Biochemist: A lone tryptophan sits among several phenylalanines at the site we are considering on PqqD, the bacterial coenzyme PQQ synthesis protein D.

The target sequence is MKNKTKTRKLSANYMDIVFIKNADIQWRVKENGIVEVDMVNKGFFNSIAQKFFHRPRVSHIALDKYGTTLWLALDGTATVNDVLEKMKEAFPEEQDKMLNRVVQFLTTLESWKFISR

The starting nanobody is QVQLQESGGGVVGPGGSLRLACAFSGRTDGIRLTAWFRQTPGEERDFVAAITRESIMRSYGDFVEGRFTITRDNAKNTVNLQMNFLKPEDTADYYCAAEDRRPGRPPYVYWGQGTQVTVSS

Predicted structure:
Amino acid sequence: MKNKTKTRKLSANYMDIVFIKNADIQWRVKENGIVEVDMVNKGFFNSIAQKFFHRPRVSHIALDKYGTTLWLALDGTATVNDVLEKMKEAFPEEQDKMLNRVVQFLTTLESWKFISR
Amino acid sequence: QVQLQESGGGVVGPGGSLRLACAFSGRTDGIRLTAWFRQTPGEERDFVAAITRESIMRSYGDFVEGRFTITRDNAKNTVNLQMNFLKPEDTADYYCAAEDRRPGRPPYVYWGQGTQVTVSS
């Protein structure tokens, strides 16, 4: 079986990626303005759940204020750079940490298949 | 290798509070998700709460109903579970778990030894 080499470039190519919310993911904006995302089938601890539970459960995942803003910025056309700029506009006193925060959040969301590239 | 050590369990009356702590040691750089589970004899482990390393995402089991709060202290390498308004039904062994997720490998879960919480009637 061939290993397909990914064409991922480090910083420059990453900033041009457009991440798409997976259509199967249910989510909502709660009354307090926070986004809650449903993780179906395996819950939050997928490897644990398979070993110890009889069946998958739905986990309700609350995003913090940064994650909420970032999630809502993913409109199907925004690049990572577009998202970063929206985050800087929304949180102007925290700009020095915003790139790292955006990258960490997107990496986490992708790893759990909430979004895809 | 990652080692987890729970503390803070004990005996309290109904309506009481306890604070559980889970201290990580070892190679913790791959630990992106930590959680608390609980277990009563003869039952499966039940999910209590989970938090990501950067505290970006939190989740709670349905039975928690706003009574417990999970937090993470990255400086101390600890995850804490503040438990308020405790009920006899909360009596259980509480286990800390940490998921090690690295590229190119299946996820692996480390478990602590557990700490007993008893809510006396």

Numbering runs sequentially along each chain, without an antibody scheme. How do the two meet?

Structural biologist: The structures are computed, and every effect on binding is a judgment from a predicted interface, with nothing measured. The binder's CDR2 forms backbone hydrogen bonds with target A62 and D64, while its M57 reaches that tryptophan, W112. Binder L33 covers target F44 and F45, and framework residues meet target I48, F52 and F53. Each variant is compared with the parent, the best design so far.

Biochemist: What do A98K, E99L and R101G do in CDR3?

Structural biologist: They bring a large predicted loss, with no reliable pose. In the parent, binder E99 hydrogen-bonds to target S47, binder R101 grazes target W112, and binder A98 has no steady partner. Leucine cannot make that side-chain bond, though any of the substitutions could be responsible.

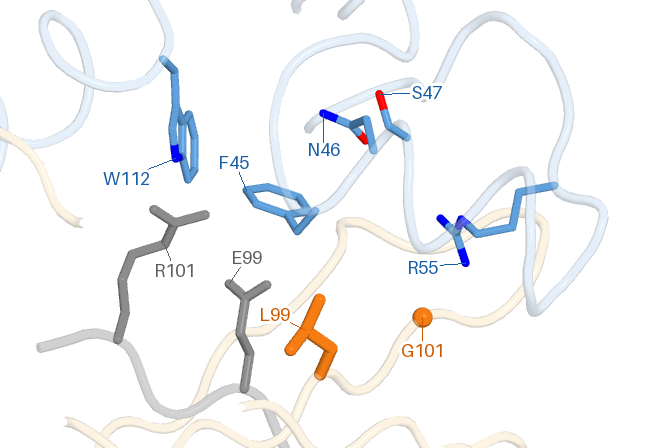
E99L and R101G near target N46, S47 and W112, with old side chains gray, new ones orange and target residues blue. Dashes in these pictures mark polar contacts in a single prediction; only those that persist from model to model count as bonds in the text.

Biochemist: And S59A in CDR2, with E99L and P107R in CDR3?

Structural biologist: This variant is predicted to bind worse, and its placement is uncertain. It removes the side chains that hydrogen-bond to target S47 and the backbone of target H60, plus a proline that brushes S47. Losing polar anchors is a plausible cause.

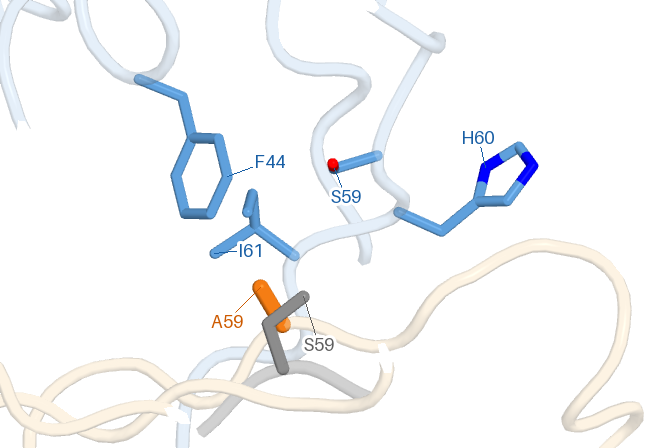
S59A beside target F44, H60 and I61.

Biochemist: How about R32M and L33V in CDR1, with I56F in CDR2?

Structural biologist: That combination outperforms in silico and becomes the parent. Binder F56 keeps the backbone bond to target D64 and the contact with F105, and adds Q104. Binder V33 retains target F45 but trades F44 for W112, while residue 32 has no steady contact either way. The larger ring may cover the target helix better, but its effect is not isolated here.

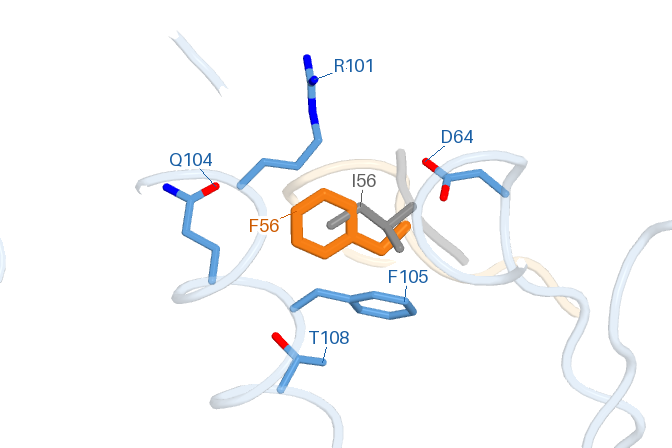
I56F with target D64, Q104 and F105.

Biochemist: What happens with M57E and S59N, both in CDR2?

Structural biologist: Predicted binding is far worse, and no pose can be trusted. Binder M57 was nestled among target F44, I61, L63, T108, L109, W112 and F114. Burying a carboxylate in such greasy surroundings is probably costly, and asparagine may also disturb the bond to target H60.

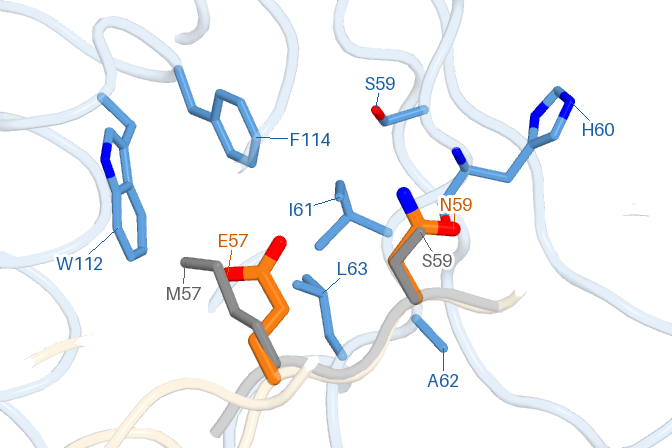
M57E and S59N, laid onto the parent's pose, near target H60, I61, L63 and W112.

Biochemist: Take E54V, S55T and F56V, along the same loop.

Structural biologist: Together they underperform badly in silico, leaving the pose unresolved. Binder E54 and S55 only skimmed target Q104 and D64, whereas F56 lay against Q104 and F105. Valine offers less surface, and three consecutive beta-branched residues might strain the turn.

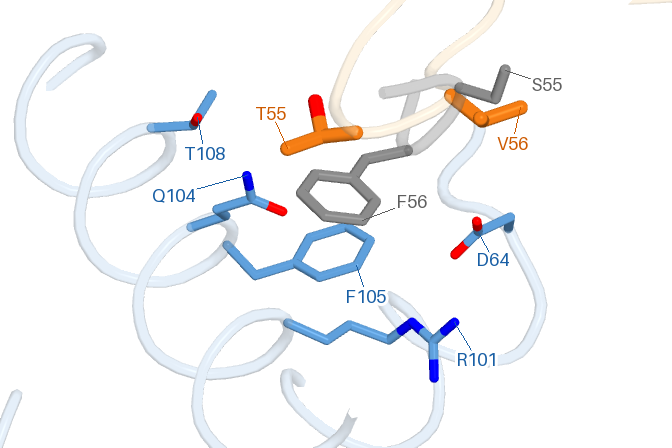
F56V and S55T near target D64, Q104 and F105.

Biochemist: And T52N alone, in CDR2?

Structural biologist: It gives a large predicted gain and is carried forward. Threonine leaned on target F44 and W112, while asparagine only grazes T108, so the residue's own contacts don't explain the result. Binder F56, however, leaves target Q104 and picks up L63 and T108. I infer that the loop settles differently, seating the ring better.

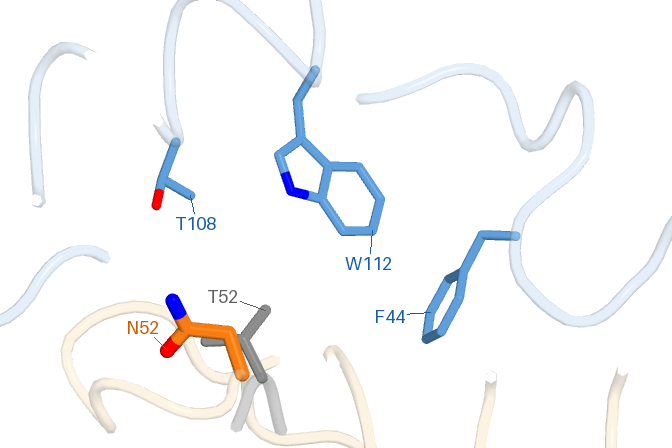
T52N among target F44, T108 and W112.

Biochemist: What does F56A do to that parent?

Structural biologist: The variant is predicted to bind far worse. Alanine preserves the backbone bond to target D64 and touches F105, but gives up L63, T108 and L109. Binder M57 picks up target T108, while binder V33 loses target W112. As a single substitution, this is good evidence that the ring contributes beyond the backbone pairing.

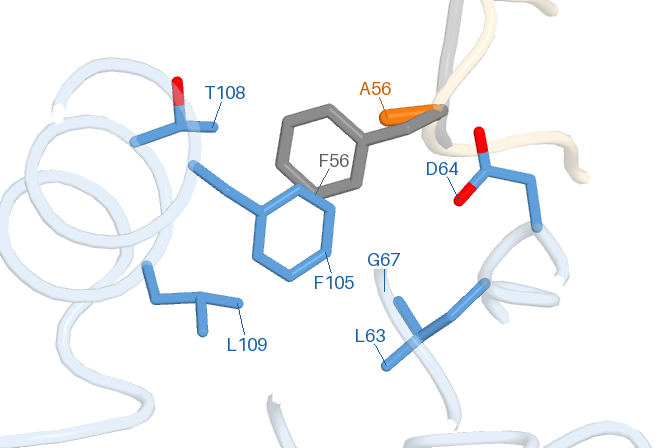
F56A with target L63, D64, F105, T108 and L109.

Biochemist: What about F56L with its CDR2 neighbour R58N?

Structural biologist: The predicted loss is large. Both backbone bonds, to target D64 and A62, survive, and binder F37 gains target F53. Leucine meets target Q104, F105 and T108 but misses L63 and L109. It may fill the hydrophobic recess less well, though R58N could share the blame.

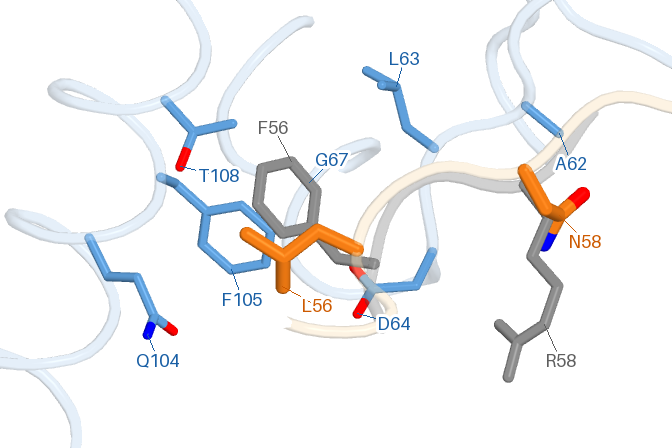
F56L and R58N along target A62, D64, Q104 and F105.

Biochemist: And F56H with S59N?

Structural biologist: This pair falls far below the parent in silico, with no dependable pose. Histidine is a smaller, more polar ring for the surface formed by target L63, F105 and L109. Binder residue 59 also loses the serine that bonded to target H60, so the causes are entangled.

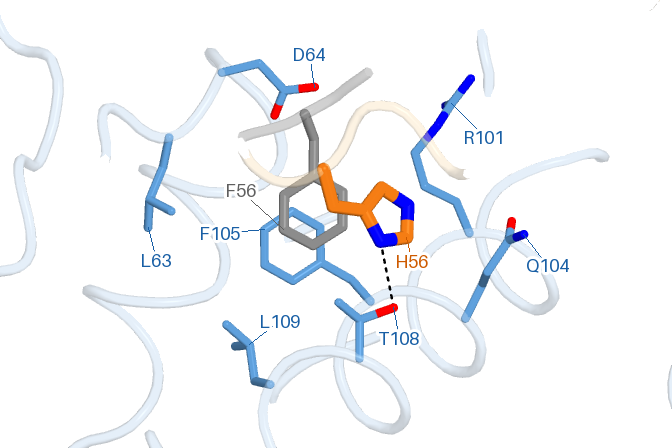
F56H near target L63, F105, T108 and L109.

Biochemist: How do A50N and S59I fare in CDR2?

Structural biologist: They are predicted to bind much worse, and the arrangement is uncertain. Binder A50 rested against target F44, where a larger, polar amide may fit poorly. Isoleucine, meanwhile, has no hydroxyl to offer the backbone of target H60.

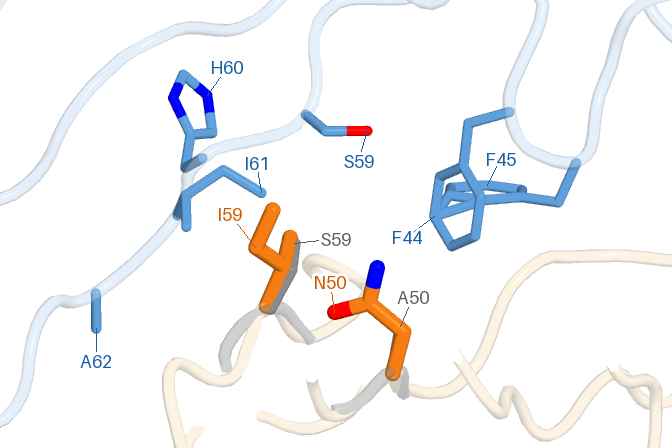
S59I and A50N, laid onto the parent's pose, near target F44, F45 and H60.

Biochemist: What about M57I by itself?

Structural biologist: A large predicted loss follows, and no convincing pose emerges. Methionine fitted among target I61, L63 and W112. Isoleucine is also hydrophobic, but shorter and branched near the backbone, so this pocket seems to need reach and flexibility as well.

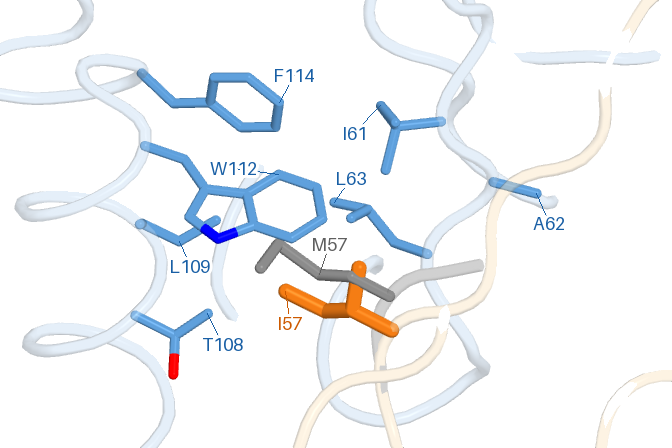
M57I among target I61, L63, W112 and F114.

Biochemist: And V33I in CDR1 with N52Y in CDR2?

Structural biologist: They underperform by a wide margin in silico, without a settled pose. Binder V33 lay against target F44 and W112, and binder N52 just reached target T108. Both side chains grow, tyrosine especially, so crowding is a reasonable guess.

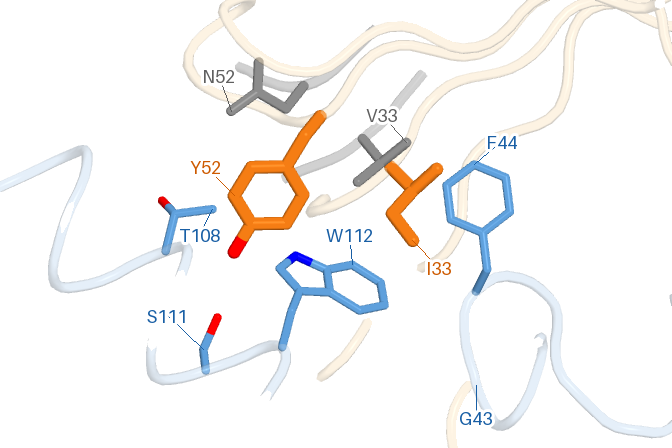
V33I and N52Y near target F44, T108 and W112.

Biochemist: What comes of F56K with M57F?

Structural biologist: Binding is predicted to be far worse, and the docking is unreliable. Lysine brings charge to where the ring met target L63, F105 and L109. Next door, a rigid phenylalanine may not follow methionine's path between target I61 and W112.

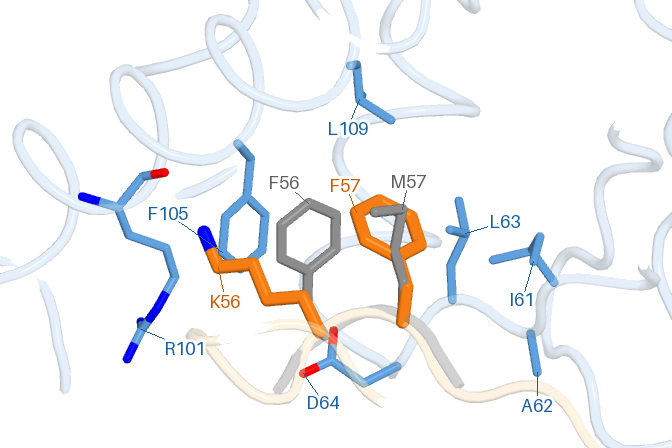
M57F and F56K, laid onto the parent's pose, near target I61, L63, F105 and L109.

Biochemist: Consider V33L in CDR1 with A97L in CDR3.

Structural biologist: This variant is predicted to bind better and takes over as parent. Restored binder L33 covers target F44 and F45 instead of F44 and W112, and L97 lightly touches target A49, where alanine had no steady contact. Binder F37, E44 and M57 gain target F53, H54 and F114 respectively, although binder F56 loses target L63. Broader packing may explain it, but neither substitution can take sole credit.

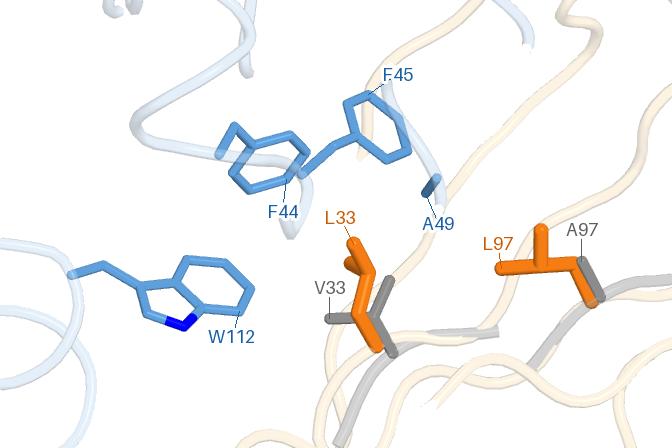
V33L and A97L with target F44, F45, A49 and W112.

Biochemist: And L33I, R58G and D100E, one in each CDR?

Structural biologist: The result is a steep predicted loss with an undetermined pose. Isoleucine changes the shape presented to target F44 and F45, and binder D100 had only brushed target N46. Glycine can still form the backbone bond to target A62, but its flexibility might loosen the strand.

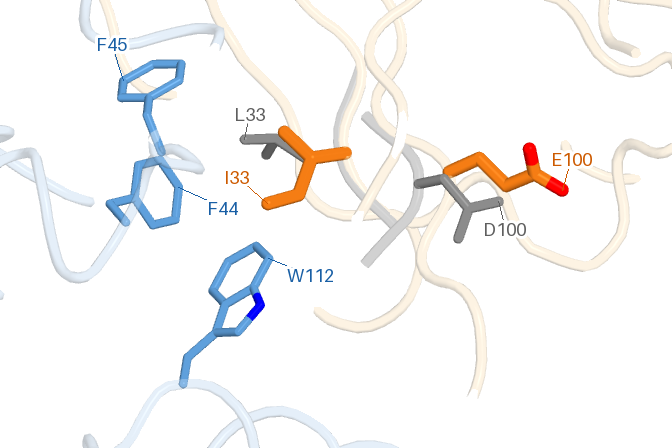
L33I and D100E, laid onto the parent's pose, near target F44, F45 and W112.

Biochemist: What about F56N in CDR2 and Y108I in CDR3?

Structural biologist: They underperform heavily in silico, and no credible pose appears. Asparagine is small and polar for the patch at target F105, T108 and L109. Binder Y108 bonded to target N46 through its backbone, which isoleucine could also do, so that substitution is harder to read.

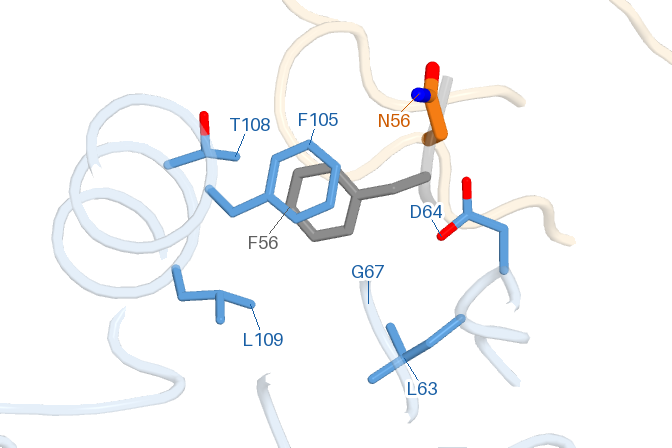
F56N, laid onto the parent's pose, near target D64, F105, T108 and L109.

Biochemist: And S55G and F56K in CDR2, with L97R in CDR3?

Structural biologist: That set is predicted to bind far worse, with no trustworthy placement. Binder S55 merely skimmed target D64. Positive charges replace the ring against target F105 and L109 and the leucine beside target A49, probably a poor match for both nonpolar spots.

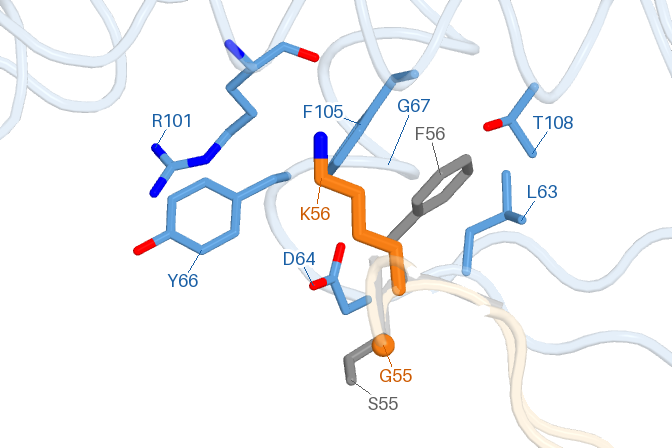
F56K and S55G, laid onto the parent's pose, near target D64, F105 and T108.

Biochemist: Which design comes out best overall?

Structural biologist: The one carrying R32M, T52N, I56F and A97L, with L33 back as it began. It is predicted to bind far better than the start, and its modelled interface is confident.

Its sequence is QVQLQESGGGVVGPGGSLRLACAFSGRTDGIMLTAWFRQTPGEERDFVAAINRESFMRSYGDFVEGRFTITRDNAKNTVNLQMNFLKPEDTADYYCLAEDRRPGRPPYVYWGQGTQVTVSS

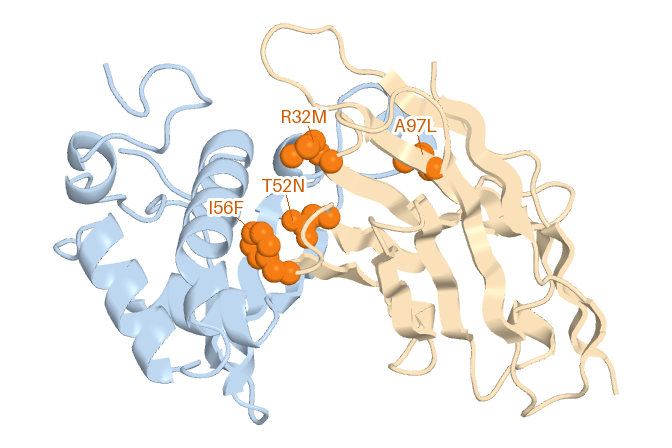
The whole final complex, with the target pale blue, the binder pale orange and side chains that differ from the start as orange spheres.

Biochemist: So what does this target want from a binder?

Structural biologist: The predictions favor a CDR2 that pairs its backbone with target A62 and D64 and supplies two well-fitted hydrophobic side chains. One is phenylalanine at binder 56, against target F105, T108 and L109. The other is flexible methionine at binder 57, among target F44, I61, L63, W112 and F114. Asparagine is preferred to threonine at binder 52, perhaps for the way it seats the loop.

Around that core, the best model has leucine at binder 33 and alanine at 50 against the target's F44 and F45 pair, with framework aromatics meeting target F45, F52 and F53. Binder S59 and E99 hydrogen-bond to the backbone of target H60 and N46. These preferences are less certain, since none was examined alone.

The predictions argue against shrinking binder residue 56 or putting a beta-branched side chain at 57. More tentatively, they discourage polar or charged groups at either position, bulk at 50 or 52, and removing the hydrogen-bonding side chains at 59 and 99.